# Mutations at the interface of an antibody Fv with a Rhizopus glutaredoxin domain-containing protein

Target, a glutaredoxin domain-containing protein from Rhizopus: MSQTQATVEEIIKNNKVVIFSQPDSPYCEKAKNLLAQLNVQFFDVELPPKDVQQYLQEKTGQHDFPNIFINEQHIGGYNDLENLSRTEELPKLLNKS

Starting Fv: VH: QVQLVQSGAEVKKPGASVKVSCKGSGYTFTNFLIHWVRQAPGQRLEWIGEIFPNQGRLKYNQKFKGRVTLTVDISASTAYMELSSLRSEDTAVYYCARYEYLLYGGEDNMIWGQGTLVTVSS VL: DVVMTQSPLSLPVTPGEPASISCRSSQSLEYSDGKSFLNWYLQKPGQSPQLLIYGASNRASGVPDRFSGSGSGTDFTLKISRVEAEDVGVYYCMQDFKSPYTFGQGTKVEIK

Modelled complex:
């Protein structure tokens, strides 16, 4: 297991909600604001290094930001989070132990 | 009911500072983004910045770099905008506004304070 | 900074007739998914601004269906299908694509 892989997996394991983000993406702001509005704490990995970006793409198939994980599950970007928030599945996922 | 109530009008001299308060009521204060916007007489609206109370996340218009500070007092359900080194061109009505994102298929909404006139004159 | 330019700056209207306001940005407000980050506000006389349209075409909560937004990229339009007396005020477009967020000059709509 590479140092990059180990680091990313530890972040995802140890934080219920993780956002990998960039400040130049307007959807990163919308995603963080939506989670904050839901009173959800999140761990923000802003400006991830290129090796982290590459690993995330290999792991998830997603190359853009925000890249969101909840309870170790890959959610996707803002549109995926918004769609999930329209259902009962988001509260259920957030409340899993 | 949801309200944002701002502090009263202020008259200041150039070089002074002003701190405008914005008290939220009727909702869970910490869960909503607060924008600050100003409007000089006869001029367009101008975005100053934003703060998310439960996380202290901040974003500033770089035009105000070094002169503006956004803070919150969660226990008082109050947001503050402090502007220092005031100039005559800072004369404006200063607004706070709460943004609500769509949840469970709703529409976005926005609630504004009544505005605070700050006059900077020698 | 993204420059937002509105036209016309003054729009006298007759109640019951349509009205149209144009907004142009100095750079594209369109994200790679095709959605544009353009909002419309109304400031009625003596009042705080209020949100009308977000995301170019979505009406905010409580906004009547006579208001509609359209456009993408750099060219946007707000339409009022049948103007009512309560619609007077200054209309602003605003972009939230790139910080700092910026507003247009405003379009004053008044009854002639």
């Amino acid at each position: 297991m590479s140092q990059t892989q180990a680091t990313v997996e530890e972040i995802i394991k140890n934080n219920k909600v993780v956002i990998f983000s960039q400040p130049d993406s307007p959807y990163c702001e919308k995603a963080k604001n939506l989670l904050a509005q839901l009173n959800v704490q999140f761990f923000d990995v802003e400006l991830p290094p290129k090796d982290v970006q590459q690993y995330l793409q290999e792991k998830t198939g997603q190359h853009d930001f925000p890249n969101i994980f909840i309870n170790e599950q890959h959610i996707g970007g803002y549109n995926d989070l918004e769609n999930l928030s329209r259902t009962e599945e988001l509260p259920k996922l957030l409340n899993k132990s | 009911q949801v309200q944002l109530v701002q502090s009263g009008a202020e008259v200041k001299k150039p070089g002074a500072s002003v701190k405008v308060s914005c008290k939220g009521s009727g909702y869970t204060f910490t869960n909503f983004l607060i924008h600050w916007v100003r409007q000089a007489p006869g001029q367009r609206l101008e975005w100053i910045g934003e703060i998310f109370p439960n996380q202290g996340r901040l974003k500033y218009n770089q035009k105000f770099k070094g002169r503006v500070t956004l803070t919150v007092d969660i226990s008082a359900s109050t947001a503050y905008m402090e502007l220092s080194s005031l100039r005559s061109e800072d004369t404006a009505v200063y607004y706070c506004a709460r943004y609500e994102y769509l949840l469970y298929g709703g529409e976005d909404n926005m609630i504004w304070g009544q505005g605070t006139l700050v006059t900077v004159s020698s | 900074d993204v420059v937002m330019t509105q036209s016309p700056l003054s729009l006298p209207v007759t109640p019951g007739e349509p009205a149209s306001i144009s907004c142009r940005s100095s750079q594209s407000l369109e994200y790679s998914d095709g959605k544009s980050f353009l909002n419309w506000y109304l400031q009625k006389p003596g009042q705080s601004p209020q949100l009308l349209i977000y995301g170019a075409s979505n009406r905010a909560s409580g906004v009547p269906d006579r208001f509609s937004g359209s456009g993408s990229g750099t060219d946007f339009t707000l339409k009022i299908s049948r103007v009512e007396a309560e619609d007077v005020g200054v209309y602003y477009c605003m972009q939230d694509f790139k910080s700092p967020y910026t507003f247009g000059q405003g379009t004053k709509v008044e009854i002639k």

Binder residues are marked HC (heavy chain) or LC (light chain), unmarked residues belong to the target, and numbering is sequential along each chain. The site centres on the helical stretch from P26 to L38, with further contacts at N79 and E82. Initially, the HC loops cover N33, A36 and Q37, while LC aromatic residues surround P26 and Y27.

All structures and binding changes are computed predictions, not laboratory measurements. Each round mutates the running best.

## CDR-H3 and the surrounding loops

Round 1 combines HC L102F and LC K35S. The leucine rests against E82, and the lysine grazes Y27 and N79. The variant is predicted to bind worse, so the starting design is kept. It cannot be placed reliably on the target, which leaves the cause open.

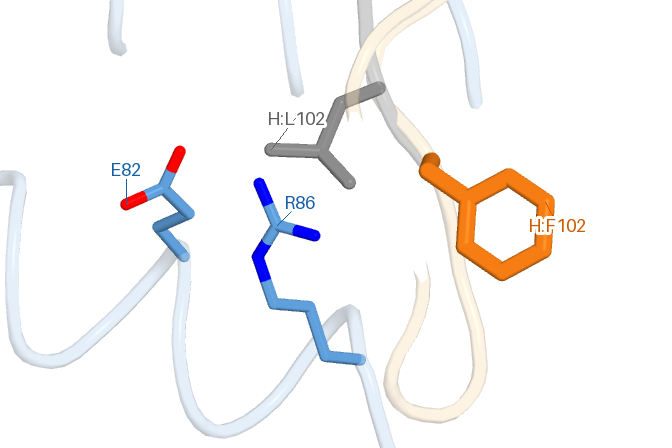
HC L102F near target E82 and R86, with the old side chain gray, the new one orange and target residues blue. In every panel, a dashed line is a polar contact in that particular model; the text counts only contacts that most of the models share.

Round 2 makes HC Q55G, HC L58T and HC L102G. In CDR-H2, the glutamine lies against A36 and F42 and HC L58 has no lasting contact, while HC L102 meets E82. By the model, this design is more likely to bind, and it becomes the running best. Neither new CDR-H2 residue engages the target steadily, but the HC G102 backbone hydrogen-bonds to R86. HC Y101 also gains L34, although HC F52 loses some packing. Glycine may let CDR-H3 settle closer, but its contribution is not isolated.

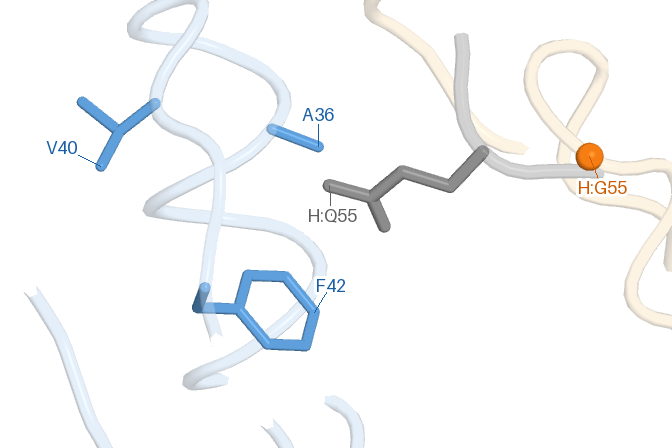
HC Q55G with target A36, V40 and F42.

Round 3 introduces HC G55F, HC E100N and HC G102R. The first position has no regular partner, the second skims Q37, and the third bonds to R86. Predicted binding is far worse. No dependable complex emerges, so repulsion between the new arginine and R86 is only a conjecture.

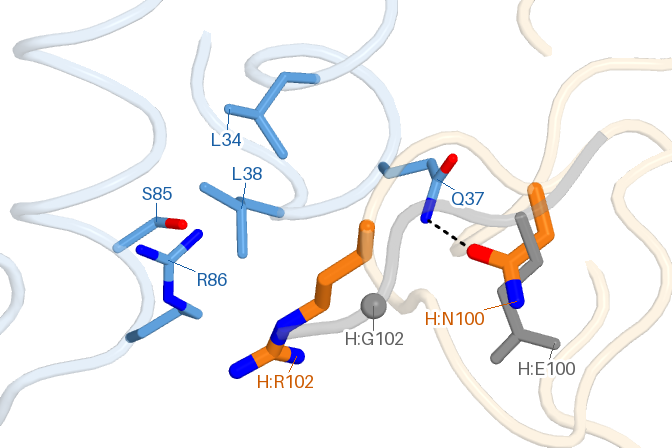
HC G102R and HC E100N with target Q37, S85 and R86.

Round 4 tests HC Y104D and HC G105D. The tyrosine contacts T87 and shares a backbone hydrogen bond with S85, and the glycine brushes R86. The model finds the result far less likely to bind. HC D104 loses steady contact, and HC D105 just reaches E82. Lost ring packing and added negative charge near a glutamate could both contribute.

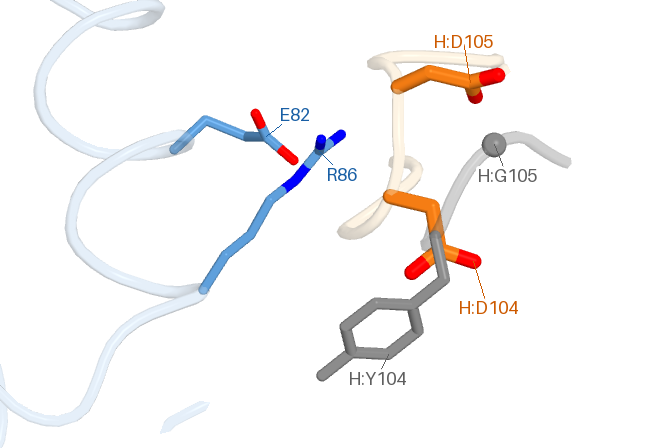
HC Y104D and HC G105D near target E82 and R86, with the old binder superposed on the new pose.

## The helical face from P26 to L38

Round 5 brings together HC L33Y, LC K35N and LC F97I. The original residues respectively lie against N33, hydrogen-bond to N79 and cover P26. This combination is predicted to bind worse. HC Y33 contacts E29, LC N35 bonds to Y27, and LC I97 scarcely reaches P26. The HC R57 salt bridge to E29 disappears, possibly because the larger tyrosine crowds it.

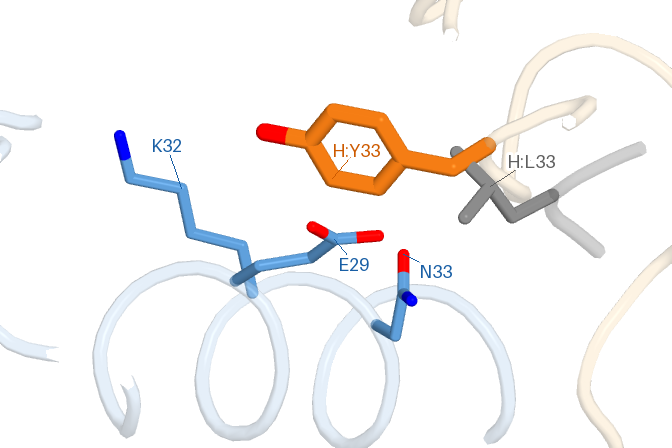
HC L33Y with target E29, K32 and N33.

Round 6 makes LC D96Y alone, replacing a CDR-L3 aspartate that forms a salt bridge with K30. Binding becomes far less likely, by the model. Although the resulting pose is uncertain, the likely cost is exchanging the lysine's charge partner for a bulky neutral ring.

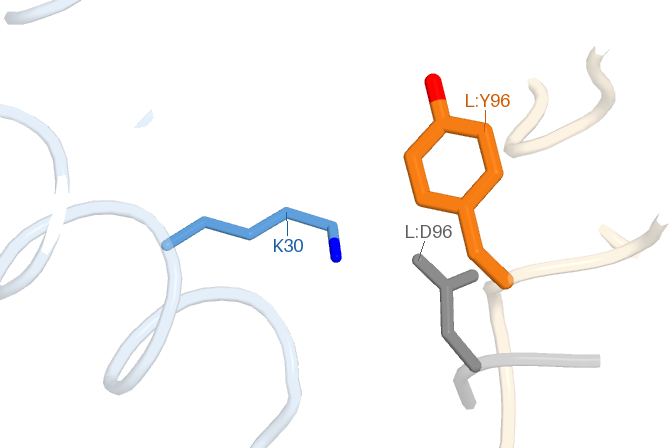
LC D96Y with target K30.

Round 7 pairs HC Y101F with LC F97V. The tyrosine lies across K30, N33, L34 and Q37, with a backbone hydrogen bond to Q37, and the LC phenylalanine covers P26. The pair is predicted to bind better and is carried forward. HC F101 keeps those contacts and adds Y78, whereas LC V97 hardly meets P26. New salt bridges join LC K35 to E82 and HC K59 to E29, the latter replacing that of HC R57. Removing the hydroxyl may suit the nonpolar surface of L34 and Y78, though either mutation could account for the gain.

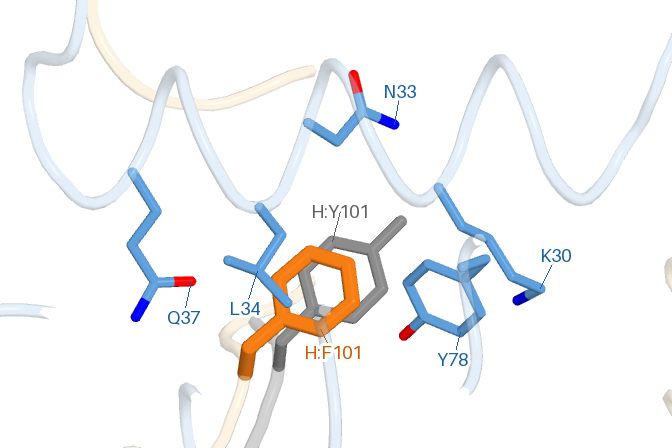
HC Y101F with target K30, N33, L34, Q37 and Y78.

Round 8 applies HC N31S, HC F101I and HC Y104D. The asparagine touches A36, the phenylalanine spans the helix and Y78, and the tyrosine engages S85 and P91. The design is predicted to bind far worse. HC S31 gains hydrogen bonds, but HC I101 packs against only N33 and L34, HC D104 nearly leaves S85, and the CDR-H3 backbone bonds to R86 vanish. Losing both rings probably loosens the loop.

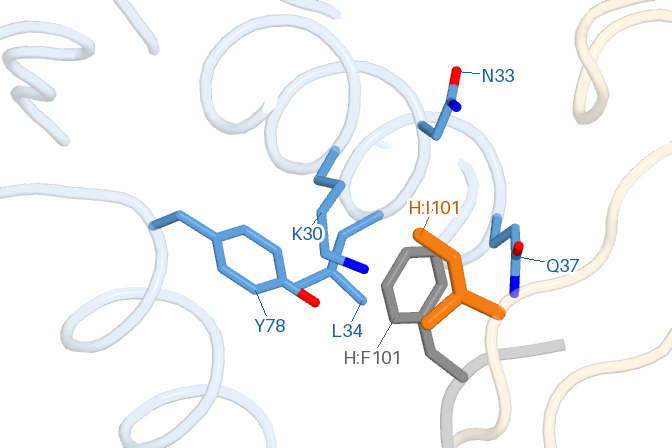
HC F101I with target K30, N33, L34, Q37 and Y78.

## CDR-L1, CDR-H1 and neighbouring contacts

Round 9 comprises HC E100Q, HC Y104N and LC Y31W. HC E100 skims Q37, HC Y104 holds S85 and P91, and LC Y31 leans on Y27 while hydrogen-bonding to the F65 backbone. By the model, the variant is far less likely to bind. No reliable structure is available to explain the loss.

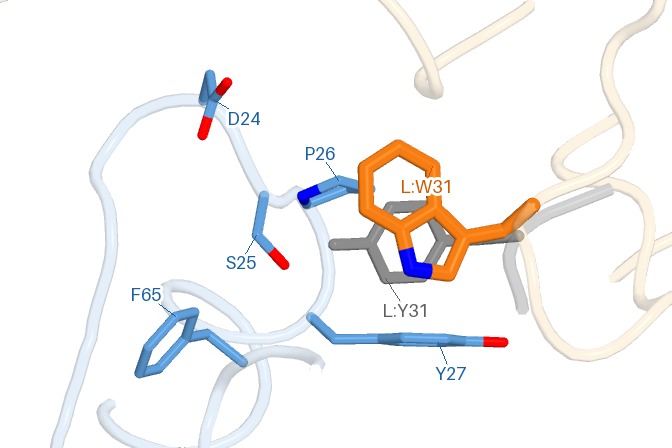
LC Y31W with target P26, Y27 and F65.

Round 10 tests HC F32K, at a CDR-H1 ring that rests on Q37. Predicted binding is much worse. The lysine makes only marginal contact with Q37, suggesting that a flexible, charged chain cannot replace the flat packing surface.

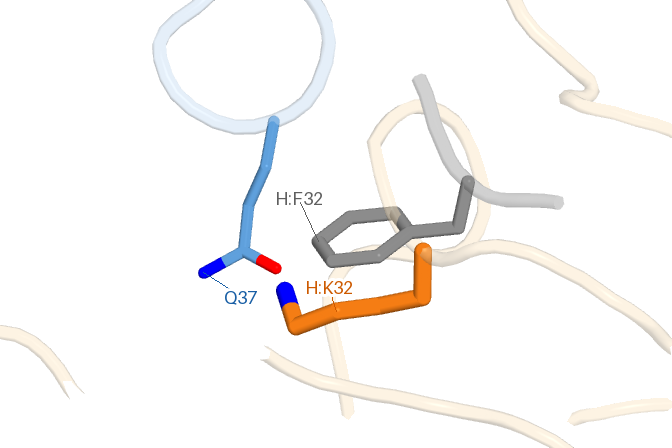
HC F32K with target Q37.

Round 11 combines HC G102S, HC L103F and LC Y31L. The glycine bonds to R86, the leucine contacts L38 and S85, and the tyrosine engages Y27 and F65. The model rates this design less likely to bind. HC S102 retains the backbone bond and HC F103 adds L34 and Q37, while LC L31 keeps Y27 but loses F65. That missing hydrogen bond or a less adaptable CDR-H3 may outweigh the broader packing.

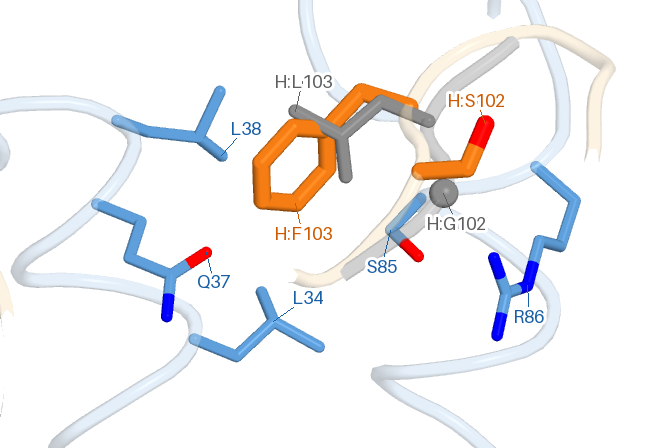
HC L103F and HC G102S with target L34, Q37, L38, S85 and R86.

## CDR-H3 and the light-chain loops

Round 12 makes HC F101I, LC D96S and LC V97L. The phenylalanine spans the helix and Y78, the aspartate pairs with K30, and the valine grazes P26. The result is predicted to bind far worse. LC L97 now rests on P26, but the pose shifts, HC I101 misses Y78, the K30 salt bridge is gone, and backbone bonds to S85 and R86 break. Loss of the ring and the charge pair plausibly lets the Fv slip.

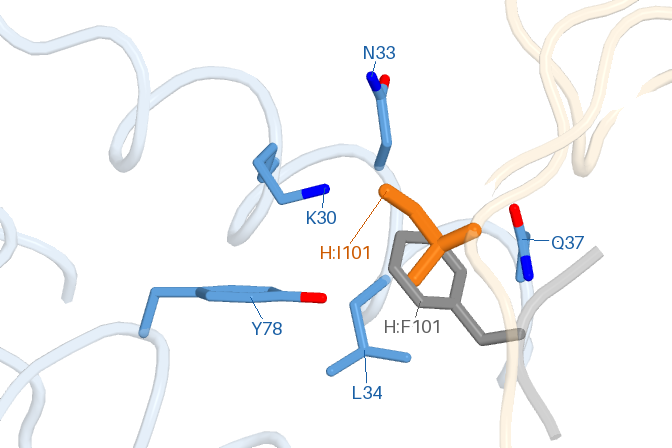
HC F101I with target K30, N33, L34, Q37 and Y78.

Round 13 introduces HC F101Y, HC Y104D and LC K35Y. Beforehand, HC F101 covers the helix, HC Y104 meets S85 and P91, and LC K35 bonds to Y27 and pairs with E82. Binding is far less likely, by the model. HC Y101 preserves most contacts, but HC D104 loses P91 and sits near E88, and LC Y35 only packs against Y27. Acidic repulsion and the lost salt bridge are plausible causes.

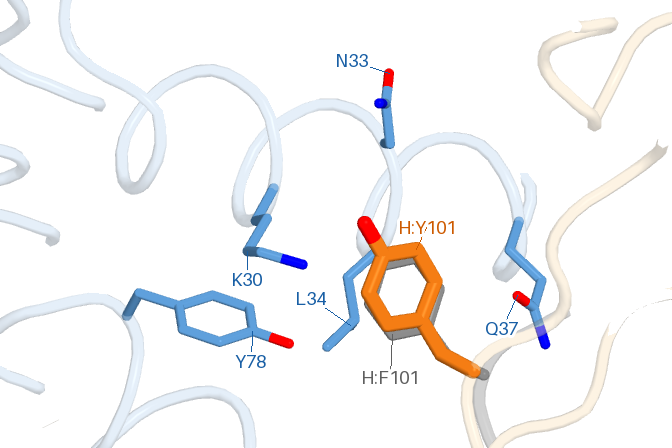
HC F101Y with target K30, N33, L34, Q37 and Y78.

Round 14 tests LC S99Y, at a CDR-L3 serine without a persistent target contact. The mutant is predicted to bind better and becomes the running best. The tyrosine lies against D24 and P26, probably covering surface that serine cannot reach. HC R57 also takes the E29 salt bridge back from HC K59, and LC Y31 moves its hydrogen bond from the backbone of F65 to that of Y78.

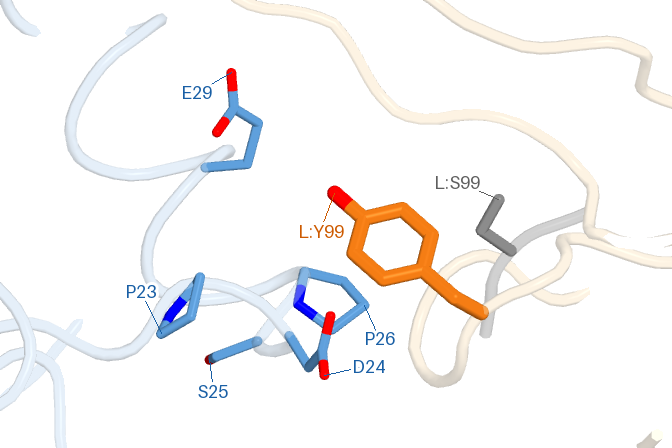
LC S99Y with target D24, S25 and P26.

## CDR-H1 at A36 and Q37

Round 15 makes HC N31D, where the asparagine touches A36 and hydrogen-bonds to its backbone. Predicted binding is essentially unchanged, and the asparagine stays. The aspartate only brushes N33, A36, Q37 and N39, so the original contacts appear to contribute little.

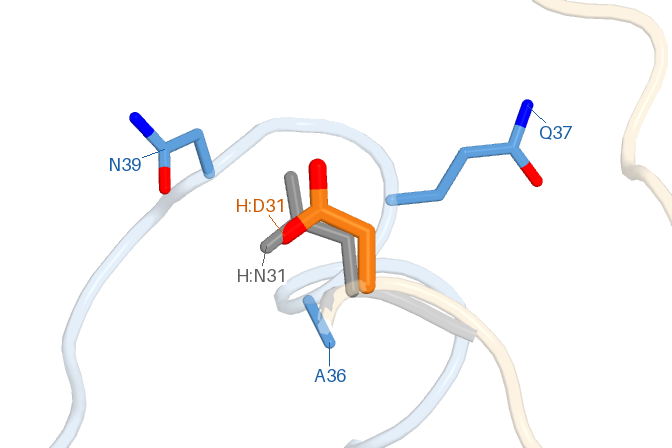
HC N31D with target A36, Q37 and N39.

Round 16 applies HC F32Q to the ring on Q37. This variant is predicted to bind far worse. Glutamine still meets Q37, but the backbone bonds of HC G102 to R86 and HC Y104 to S85 are lost. Together with the lysine result, this suggests that the ring supplies shape or support that flexible polar chains lack.

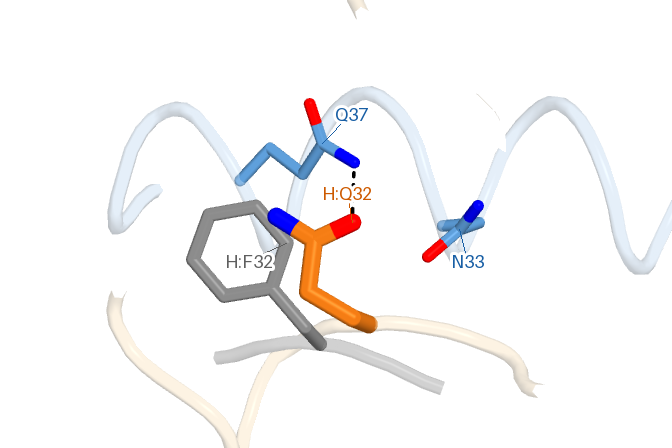
HC F32Q with target N33 and Q37.

## The complete interface

The best design comes from round 14 and is predicted to bind far better than the start, with a confidently modelled interface. It carries HC Q55G, HC L58T, HC Y101F, HC L102G, LC F97V and LC S99Y.

Final Fv: VH: QVQLVQSGAEVKKPGASVKVSCKGSGYTFTNFLIHWVRQAPGQRLEWIGEIFPNGGRTKYNQKFKGRVTLTVDISASTAYMELSSLRSEDTAVYYCARYEFGLYGGEDNMIWGQGTLVTVSS VL: DVVMTQSPLSLPVTPGEPASISCRSSQSLEYSDGKSFLNWYLQKPGQSPQLLIYGASNRASGVPDRFSGSGSGTDFTLKISRVEAEDVGVYYCMQDVKYPYTFGQGTKVEIK

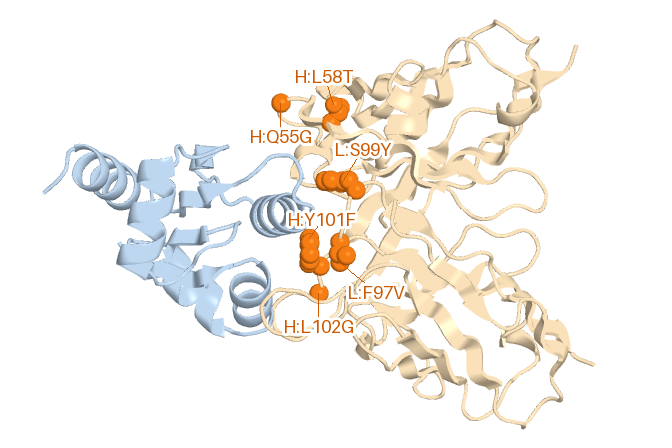
The final complex, with the target pale blue, the binder pale orange and side chains that differ from the start as orange spheres.

The predictions most directly favor an aromatic ring at HC 32 against Q37, an aspartate at LC 96 opposite K30, and a tyrosine at LC 99 over D24 and P26. Each preference rests on single mutations, as does the tolerance of HC 31 for aspartate.

Less certainly, the combined mutations favor HC F101 on the helix around L34, a glycine at HC 102 with its backbone bonded to R86, and HC Y104 at S85 and P91. They also support keeping LC Y31 against Y27 and LC K35 beside N79 and E82. The predictions argue against replacing these rings with aliphatic or polar chains, adding bulk at HC 102, placing acids at HC 104 and HC 105 near E88 and E82, or leaving K30 without its charge partner.